# Minibinder variants against the M. tuberculosis glycine cleavage H protein

The starting design was a 70-residue minibinder that could not be placed reliably on its target, the lipoyl-binding domain of glycine cleavage system H protein from Mycobacterium tuberculosis. All structures and binding effects described here were computed, not measured.

Target sequence: TVRVGITDYAQSALGDVVFVQLPVIGTAVTAGETFGEVESTKSVSDLYAPISGKVSEVNSDLDGTPQLVNSDPYGAGWLLDIQ

Starting design: GELTAEELARALPDYDLDALRAALASGEVEFHLELLDAPRRFVFLMFRVDGREEEVEAEIDDDGRLRIVN

Computed backbone of the complex, before any changes:
């Protein structure tokens, strides 16, 4: 199981995150293809899968508190797990 | 899934192979995407090895395989 997030550099470059579009648990993802998006006040960025697998967990806290990606990218701001 | 303990050992030479194998087997590997919008490029991998967080830079090739960047 591999947890995916973004770096501190990436969150700083994005600006204030207002929405994160992620696939549902059970979705197959393919390395090098998009699996979701991050929308900030500045732009919308595609998220590319670093590995192939199946989504096993999704961070549901981002629905109500997407700014966790900015404030805690290496902790509570995680995106999803791939198995 | 193509990252091996032997590849990690080249980037993290202070750890023995058993410690690196345990880190890979634990399932506590994290990928942190740095270049959004740019497929198949660089990612930072964070591992917990002997209770310490270690970070390596990896490149994703066209086949979706990881290669550690020296």
């Amino acid at each position: 199981t591999v947890r995916v997030g973004i770096t501190d550099y990436a969150q700083s470059a994005l600006g204030d995150v207002v929405f994160v579009q992620l696939p549902v648990i059970g979705t197959a993802v393919t390395a090098g293809e998009t699996f979701g998006e991050v929308e900030s006040t500045k732009s919308v960025s595609d998220l590319y899968a670093p590995i192939s697998g199946k989504v096993s967990e999704v961070n549901s806290d981002l629905d109500g508190t997407p700014q966790l990606v900015n404030s805690d990218p290496y902790g509570a701001g995680w995106l999803l797990d791939i198995q | 899934g193509e990252l091996t303990a032997e590849e990690l050992a080249r980037a993290l030479p202070d750890y023995d192979l058993d410690a690196l194998r345990a880190a890979l087997a634990s399932g506590e590997v994290e990928f942190h995407l740095e270049l959004l919008d740019a497929p198949r490029r660089f990612v930072f991998l964070m591992f917990r090895v002997d209770g310490r967080e270690e970070e390596v830079e990896a490149e994703i090739d066209d086949d979706g395989r990881l290669r550690i960047v020296n």

Residues belong to the binder unless marked as the target's. Each variant was compared with the parent sequence, meaning the best design at that point.

## Strands 1 and 2

The V29Y/F42R variant was predicted to bind far more avidly than the starting design and became the parent sequence. The binder now had a defined pose, with Y29 in strand 1 against target V2 and R42 in strand 2 making a backbone hydrogen bond to target Y48. Neither mutation could be credited alone.

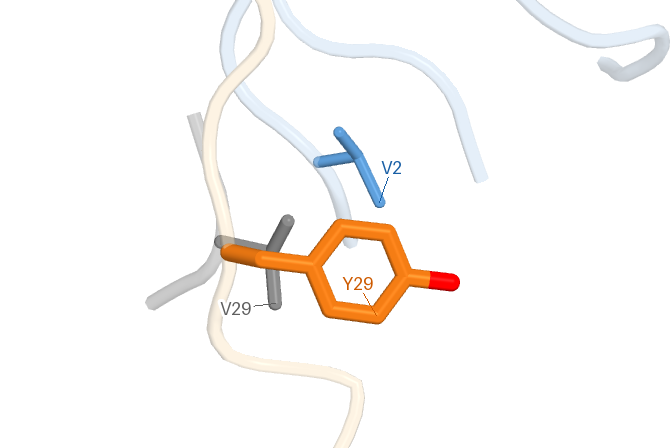
V29Y is shown beside target V2, with the old side chain gray, the new one orange and the target blue. Throughout, dashed lines are the polar contacts of just the one model drawn; only those that persist from model to model count as bonds in the text.

The binder was next changed by Y29I/F31I, which impaired predicted binding and was dropped. Position 29 traded its contact with target V2 for a backbone hydrogen bond with target R3. I31 kept the backbone pairing with target R3 and G5 and still touched target V2 and P50, but lost target I51. The smaller side chains may have covered this hydrophobic patch less well.

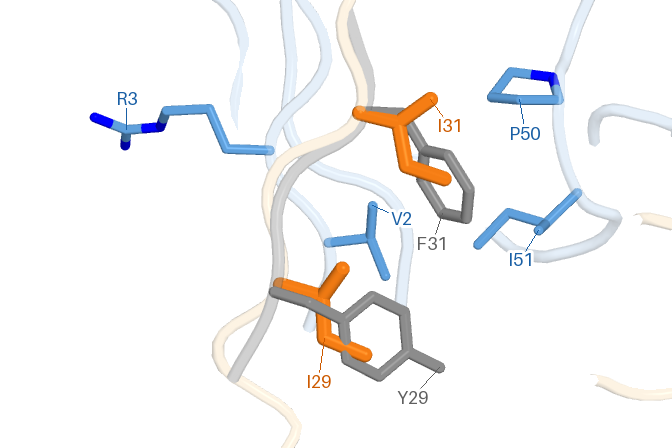
Y29I and F31I are shown with target V2, R3, P50 and I51.

## The loop after strand 1 and its neighbors

Computationally, the binder carrying L36D bound slightly better than the parent sequence and replaced it. L36 had rested on target helix residues Y9 and A13, whereas D36 only grazed A13. Nearby, E34 gained packing against target T7 and Y9, so a small adjustment of the loop may have outweighed the lost hydrophobic contact.

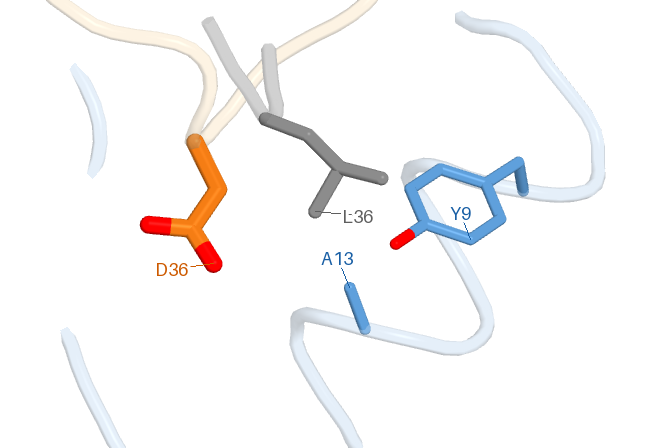
L36D is shown with target Y9 and A13.

The E34Y variant was expected to bind about as well as the parent sequence and was not kept. Tyrosine still lay against target T7, but lost glutamate's hydrogen bonds to target T7 and Y48 and its contact with target Y9. New backbone hydrogen bonds from G27, Y29 and L33 may have compensated.

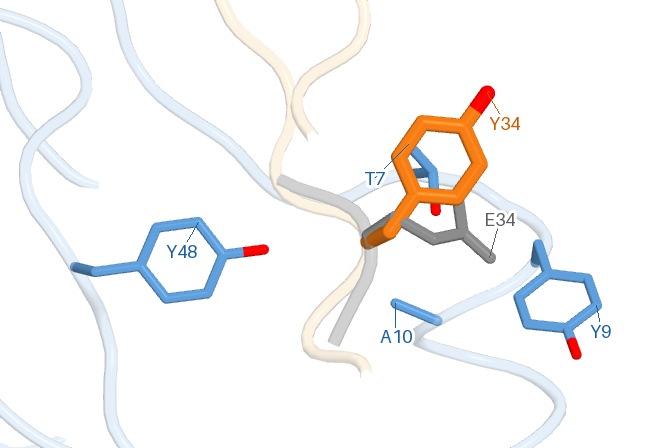
E34Y is shown with target T7, Y9, A10 and Y48.

Introducing L33I/L35P had no net effect on modelled binding, and the parent sequence stayed. In strand 1, I33 preserved the backbone pairing with target G5 and T7 while exchanging target V4 for P50. In the loop, P35 kept target I6 and L47 and reached V38, but left target A10, S45 and Y48. The gains and losses apparently balanced.

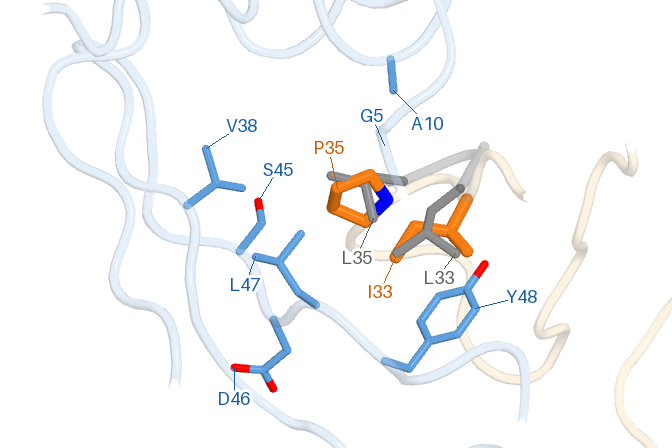
L33I and L35P are shown with target G5, A10, V38, S45, L47 and Y48.

With M46L in strand 2, computed binding was comparable to that of the parent sequence, so methionine remained. Both side chains leaned on target Y74, suggesting that either hydrophobic residue could cover this ring.

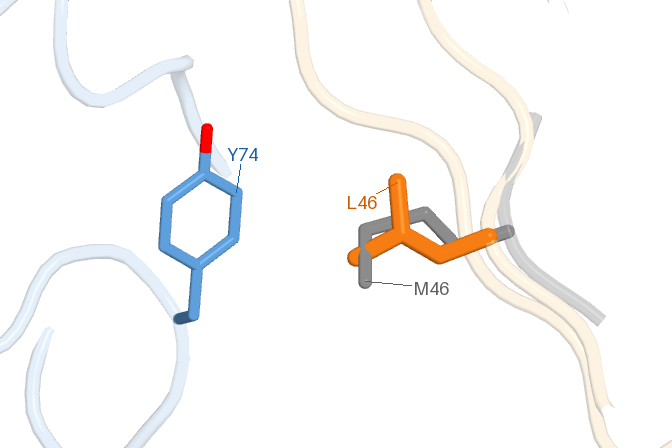
M46L is shown with target Y74.

The L33V/L35V variant was predicted to bind about as avidly as the parent sequence and was set aside. V33 held the backbone pairing but touched target I6 and P50 instead of V4, L47 and Y48, while V35 sat against target A10, L14 and S45. E34 and R42 lost their backbone hydrogen bonds to target Y48. The shorter side chains seemingly found enough alternative packing to offset this.

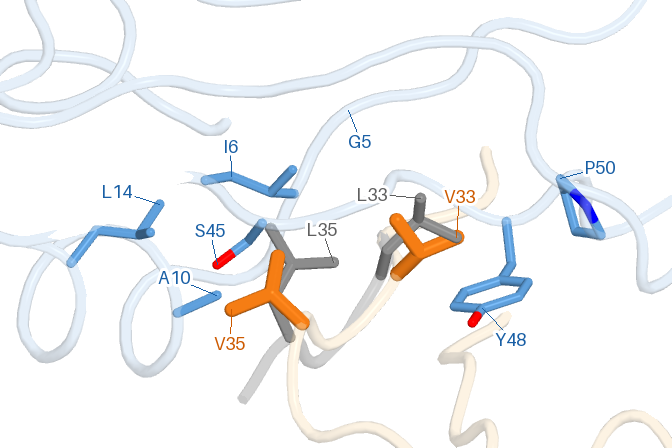
L33V and L35V are shown with target I6, A10, L14, S45, Y48 and P50.

Changing the binder by Y29V/D36V left predicted binding about level, and neither mutation was retained. V29 gave up target V2 for a backbone hydrogen bond with target R3, and V36 met target Y9. Tyrosine at 29 therefore looked dispensable, although V36 could have masked a cost.

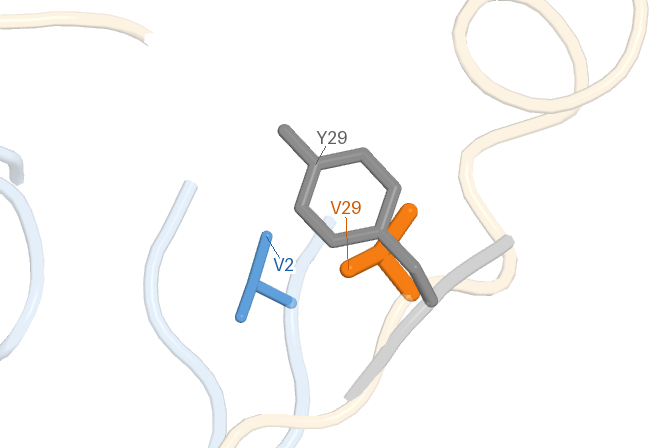
Y29V is shown with target V2.

## The end of strand 1 and the adjoining loop

Computationally, the binder carrying L33Y bound far less favorably than the parent sequence and was discarded. L33 had nestled among target V4, L47 and Y48 while its backbone paired with target G5 and T7. With tyrosine, no reliable pose remained. The larger ring and its hydroxyl probably did not fit this hydrophobic pocket.

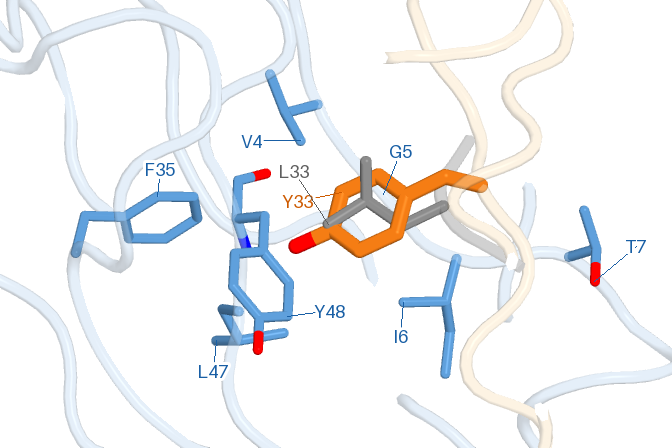
L33Y is shown with target V4, G5, T7, F35, L47 and Y48.

The L35P/F44D variant was expected to bind slightly more avidly and became the parent sequence. P35 again contacted target I6, V38 and L47, and D44 in strand 2 lay against target T7 as phenylalanine had. L33 gained target F35, and D36 gained target A10 and L14. Proline restricts the backbone and may have steadied the loop, but its effect was not separated from that of D44.

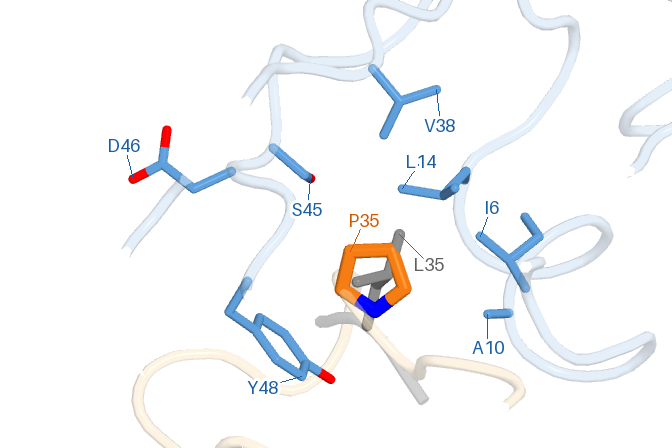
L35P is shown with target I6, A10, L14, V38, S45 and Y48.

The binder was then changed by L33R/R41L, which weakened modelled binding and was not carried forward. R33 made no lasting target contact, forfeiting both pocket and backbone pairing, and the pose changed. In the loop, R41 had hydrogen-bonded to the backbone of target G32 and lain against target Y48, whereas L41 touched target V4 and P50. A charge was probably unwelcome in the pocket, though losing R41 may also have mattered.

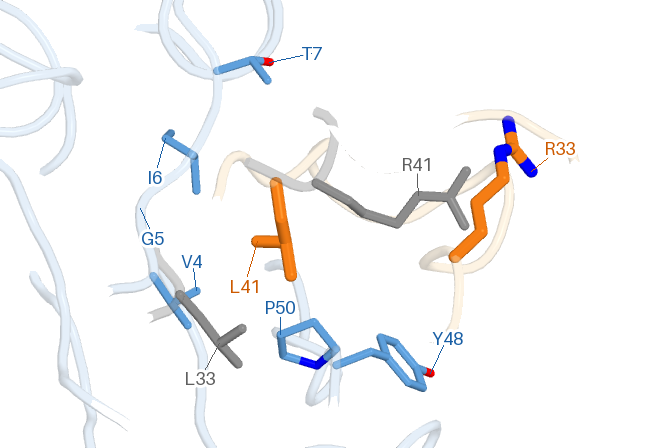
L33R and R41L are shown with target V4, G5, T7, Y48 and P50, with the old binder overlaid on the new pose.

In the calculations, the binder carrying D36L bound comparably to the parent sequence, so aspartate stayed. Leucine added target Y9 to the existing helix contacts with target A10, A13 and L14. Meanwhile P35 exchanged target I6 and V38 for S45, which may have cancelled any benefit.

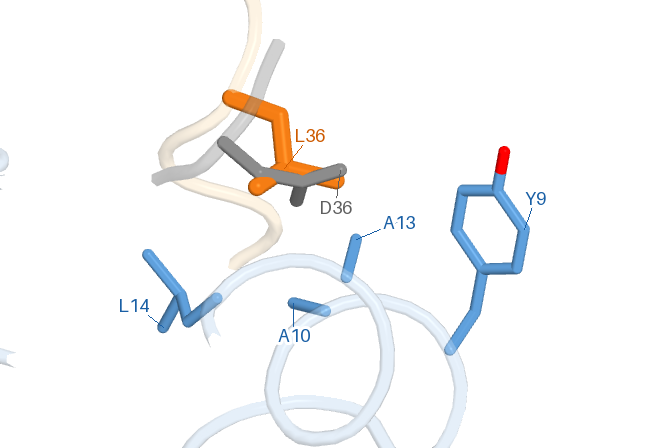
D36L is shown with target Y9, A10, A13 and L14.

The L33I variant was predicted to bind far less avidly than the parent sequence and was rejected. Isoleucine kept all of leucine's partners and added target I6. E34 lost its hydrogen bond to target T7, and D36 shifted from target A10 and A13 to S45 and D46, but these contacts did not readily explain so large a drop. The same I33 and P35 had been tolerated alongside F44, so the effect of branching next to the backbone appeared to depend on the surrounding sequence.

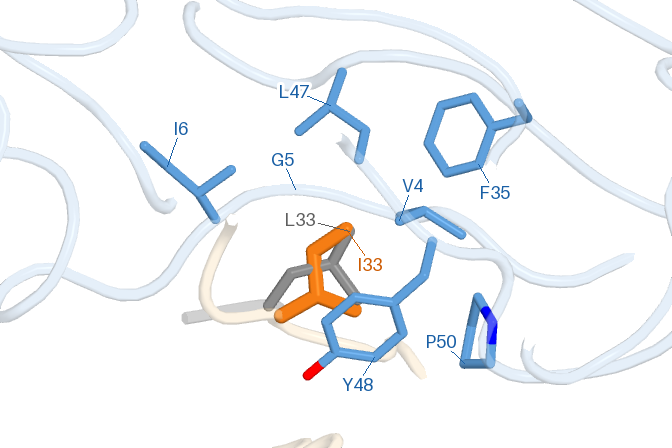
L33I is shown with target V4, I6, F35, L47, Y48 and P50.

## The N-terminus and the region facing the target helix

Introducing E2P near the N-terminus enhanced predicted binding, and this variant became the parent sequence. E2 had made no persistent target contact, and P2 only brushed target I51. So light a touch hardly explained the gain, which might instead have reflected a stiffer terminus or the removal of a charge.

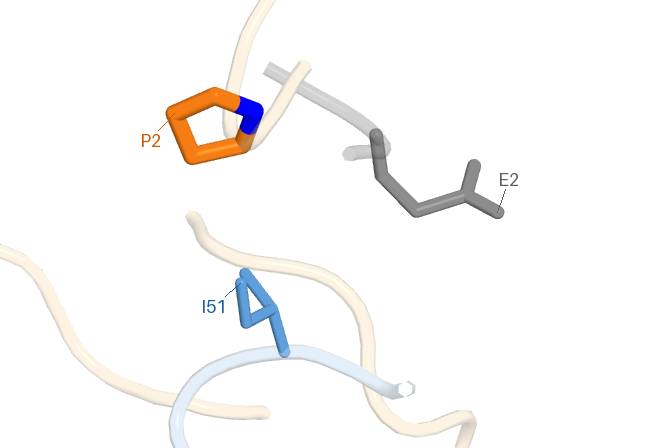
E2P is shown with target I51, with the old binder overlaid on the new pose.

With D36Y, computed binding was comparable to that of the parent sequence, which was retained. Like leucine, tyrosine covered target Y9 as well as A10, A13 and L14, while L33 lost target P50. Extra bulk against the helix again seemed to bring no net advantage.

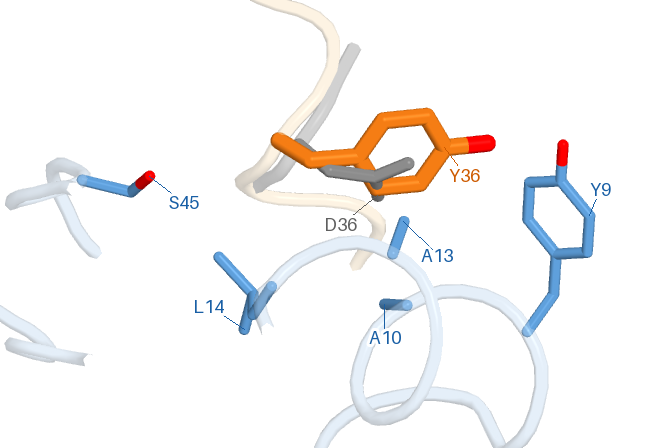
D36Y is shown with target Y9, A10, A13, L14 and S45.

The H32M/P35I variant was expected to bind far less avidly than the parent sequence and was dropped. H32 in strand 1 had contacted target G5, I6, T7 and Y74, and P35 had contacted target I6, V38 and L47, but the variant could not be placed with confidence. Since position 35 had accepted leucine and valine, loss of histidine was a plausible cause, though it was never tested alone.

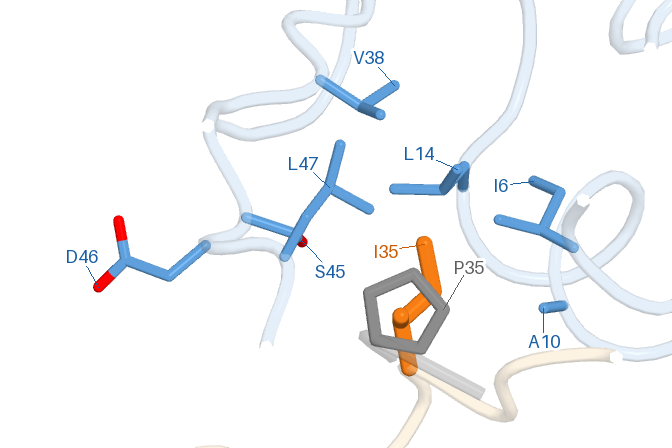
P35I is shown with target I6, A10, L14, V38, S45 and L47.

## The whole interface

The best design carried E2P/V29Y/L35P/L36D/F42R/F44D. It had a confidently modelled interface and was predicted to bind far better than the starting design.

Final sequence: GPLTAEELARALPDYDLDALRAALASGEYEFHLEPDDAPRRRVDLMFRVDGREEEVEAEIDDDGRLRIVN

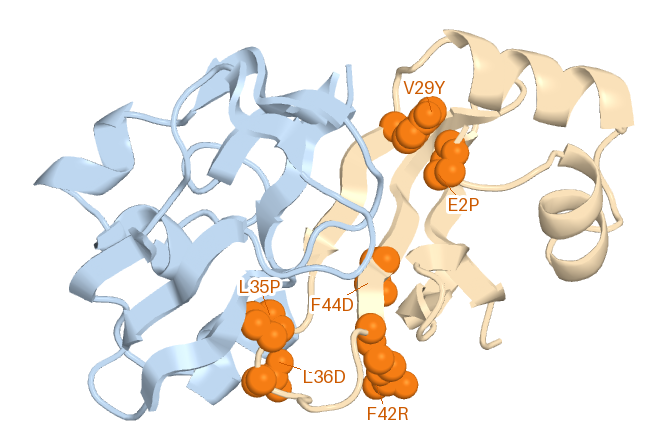
The final complex is shown with the target pale blue, the binder pale orange and side chains that differ from the start as orange spheres.

The predictions favored a binder strand paired with target R3, G5 and T7 through the backbone of positions 31 and 33. Along it, they favored aromatic F31 over target V2, P50 and I51, H32 beside target Y74, and above all leucine at 33, among target V4, F35, L47, Y48 and P50. Around this core, the best design placed compact, nonpolar P35 against the target, R41 and R42 by target Y48, and proline at position 2.

Positions 34, 36 and 46 were more forgiving, with 36 accepting acidic, aliphatic or aromatic side chains. The predictions argued against an aromatic or charged residue at 33, where even isoleucine was risky. Less firmly, because the evidence came from paired mutations, they also argued against replacing F31, H32 or R41.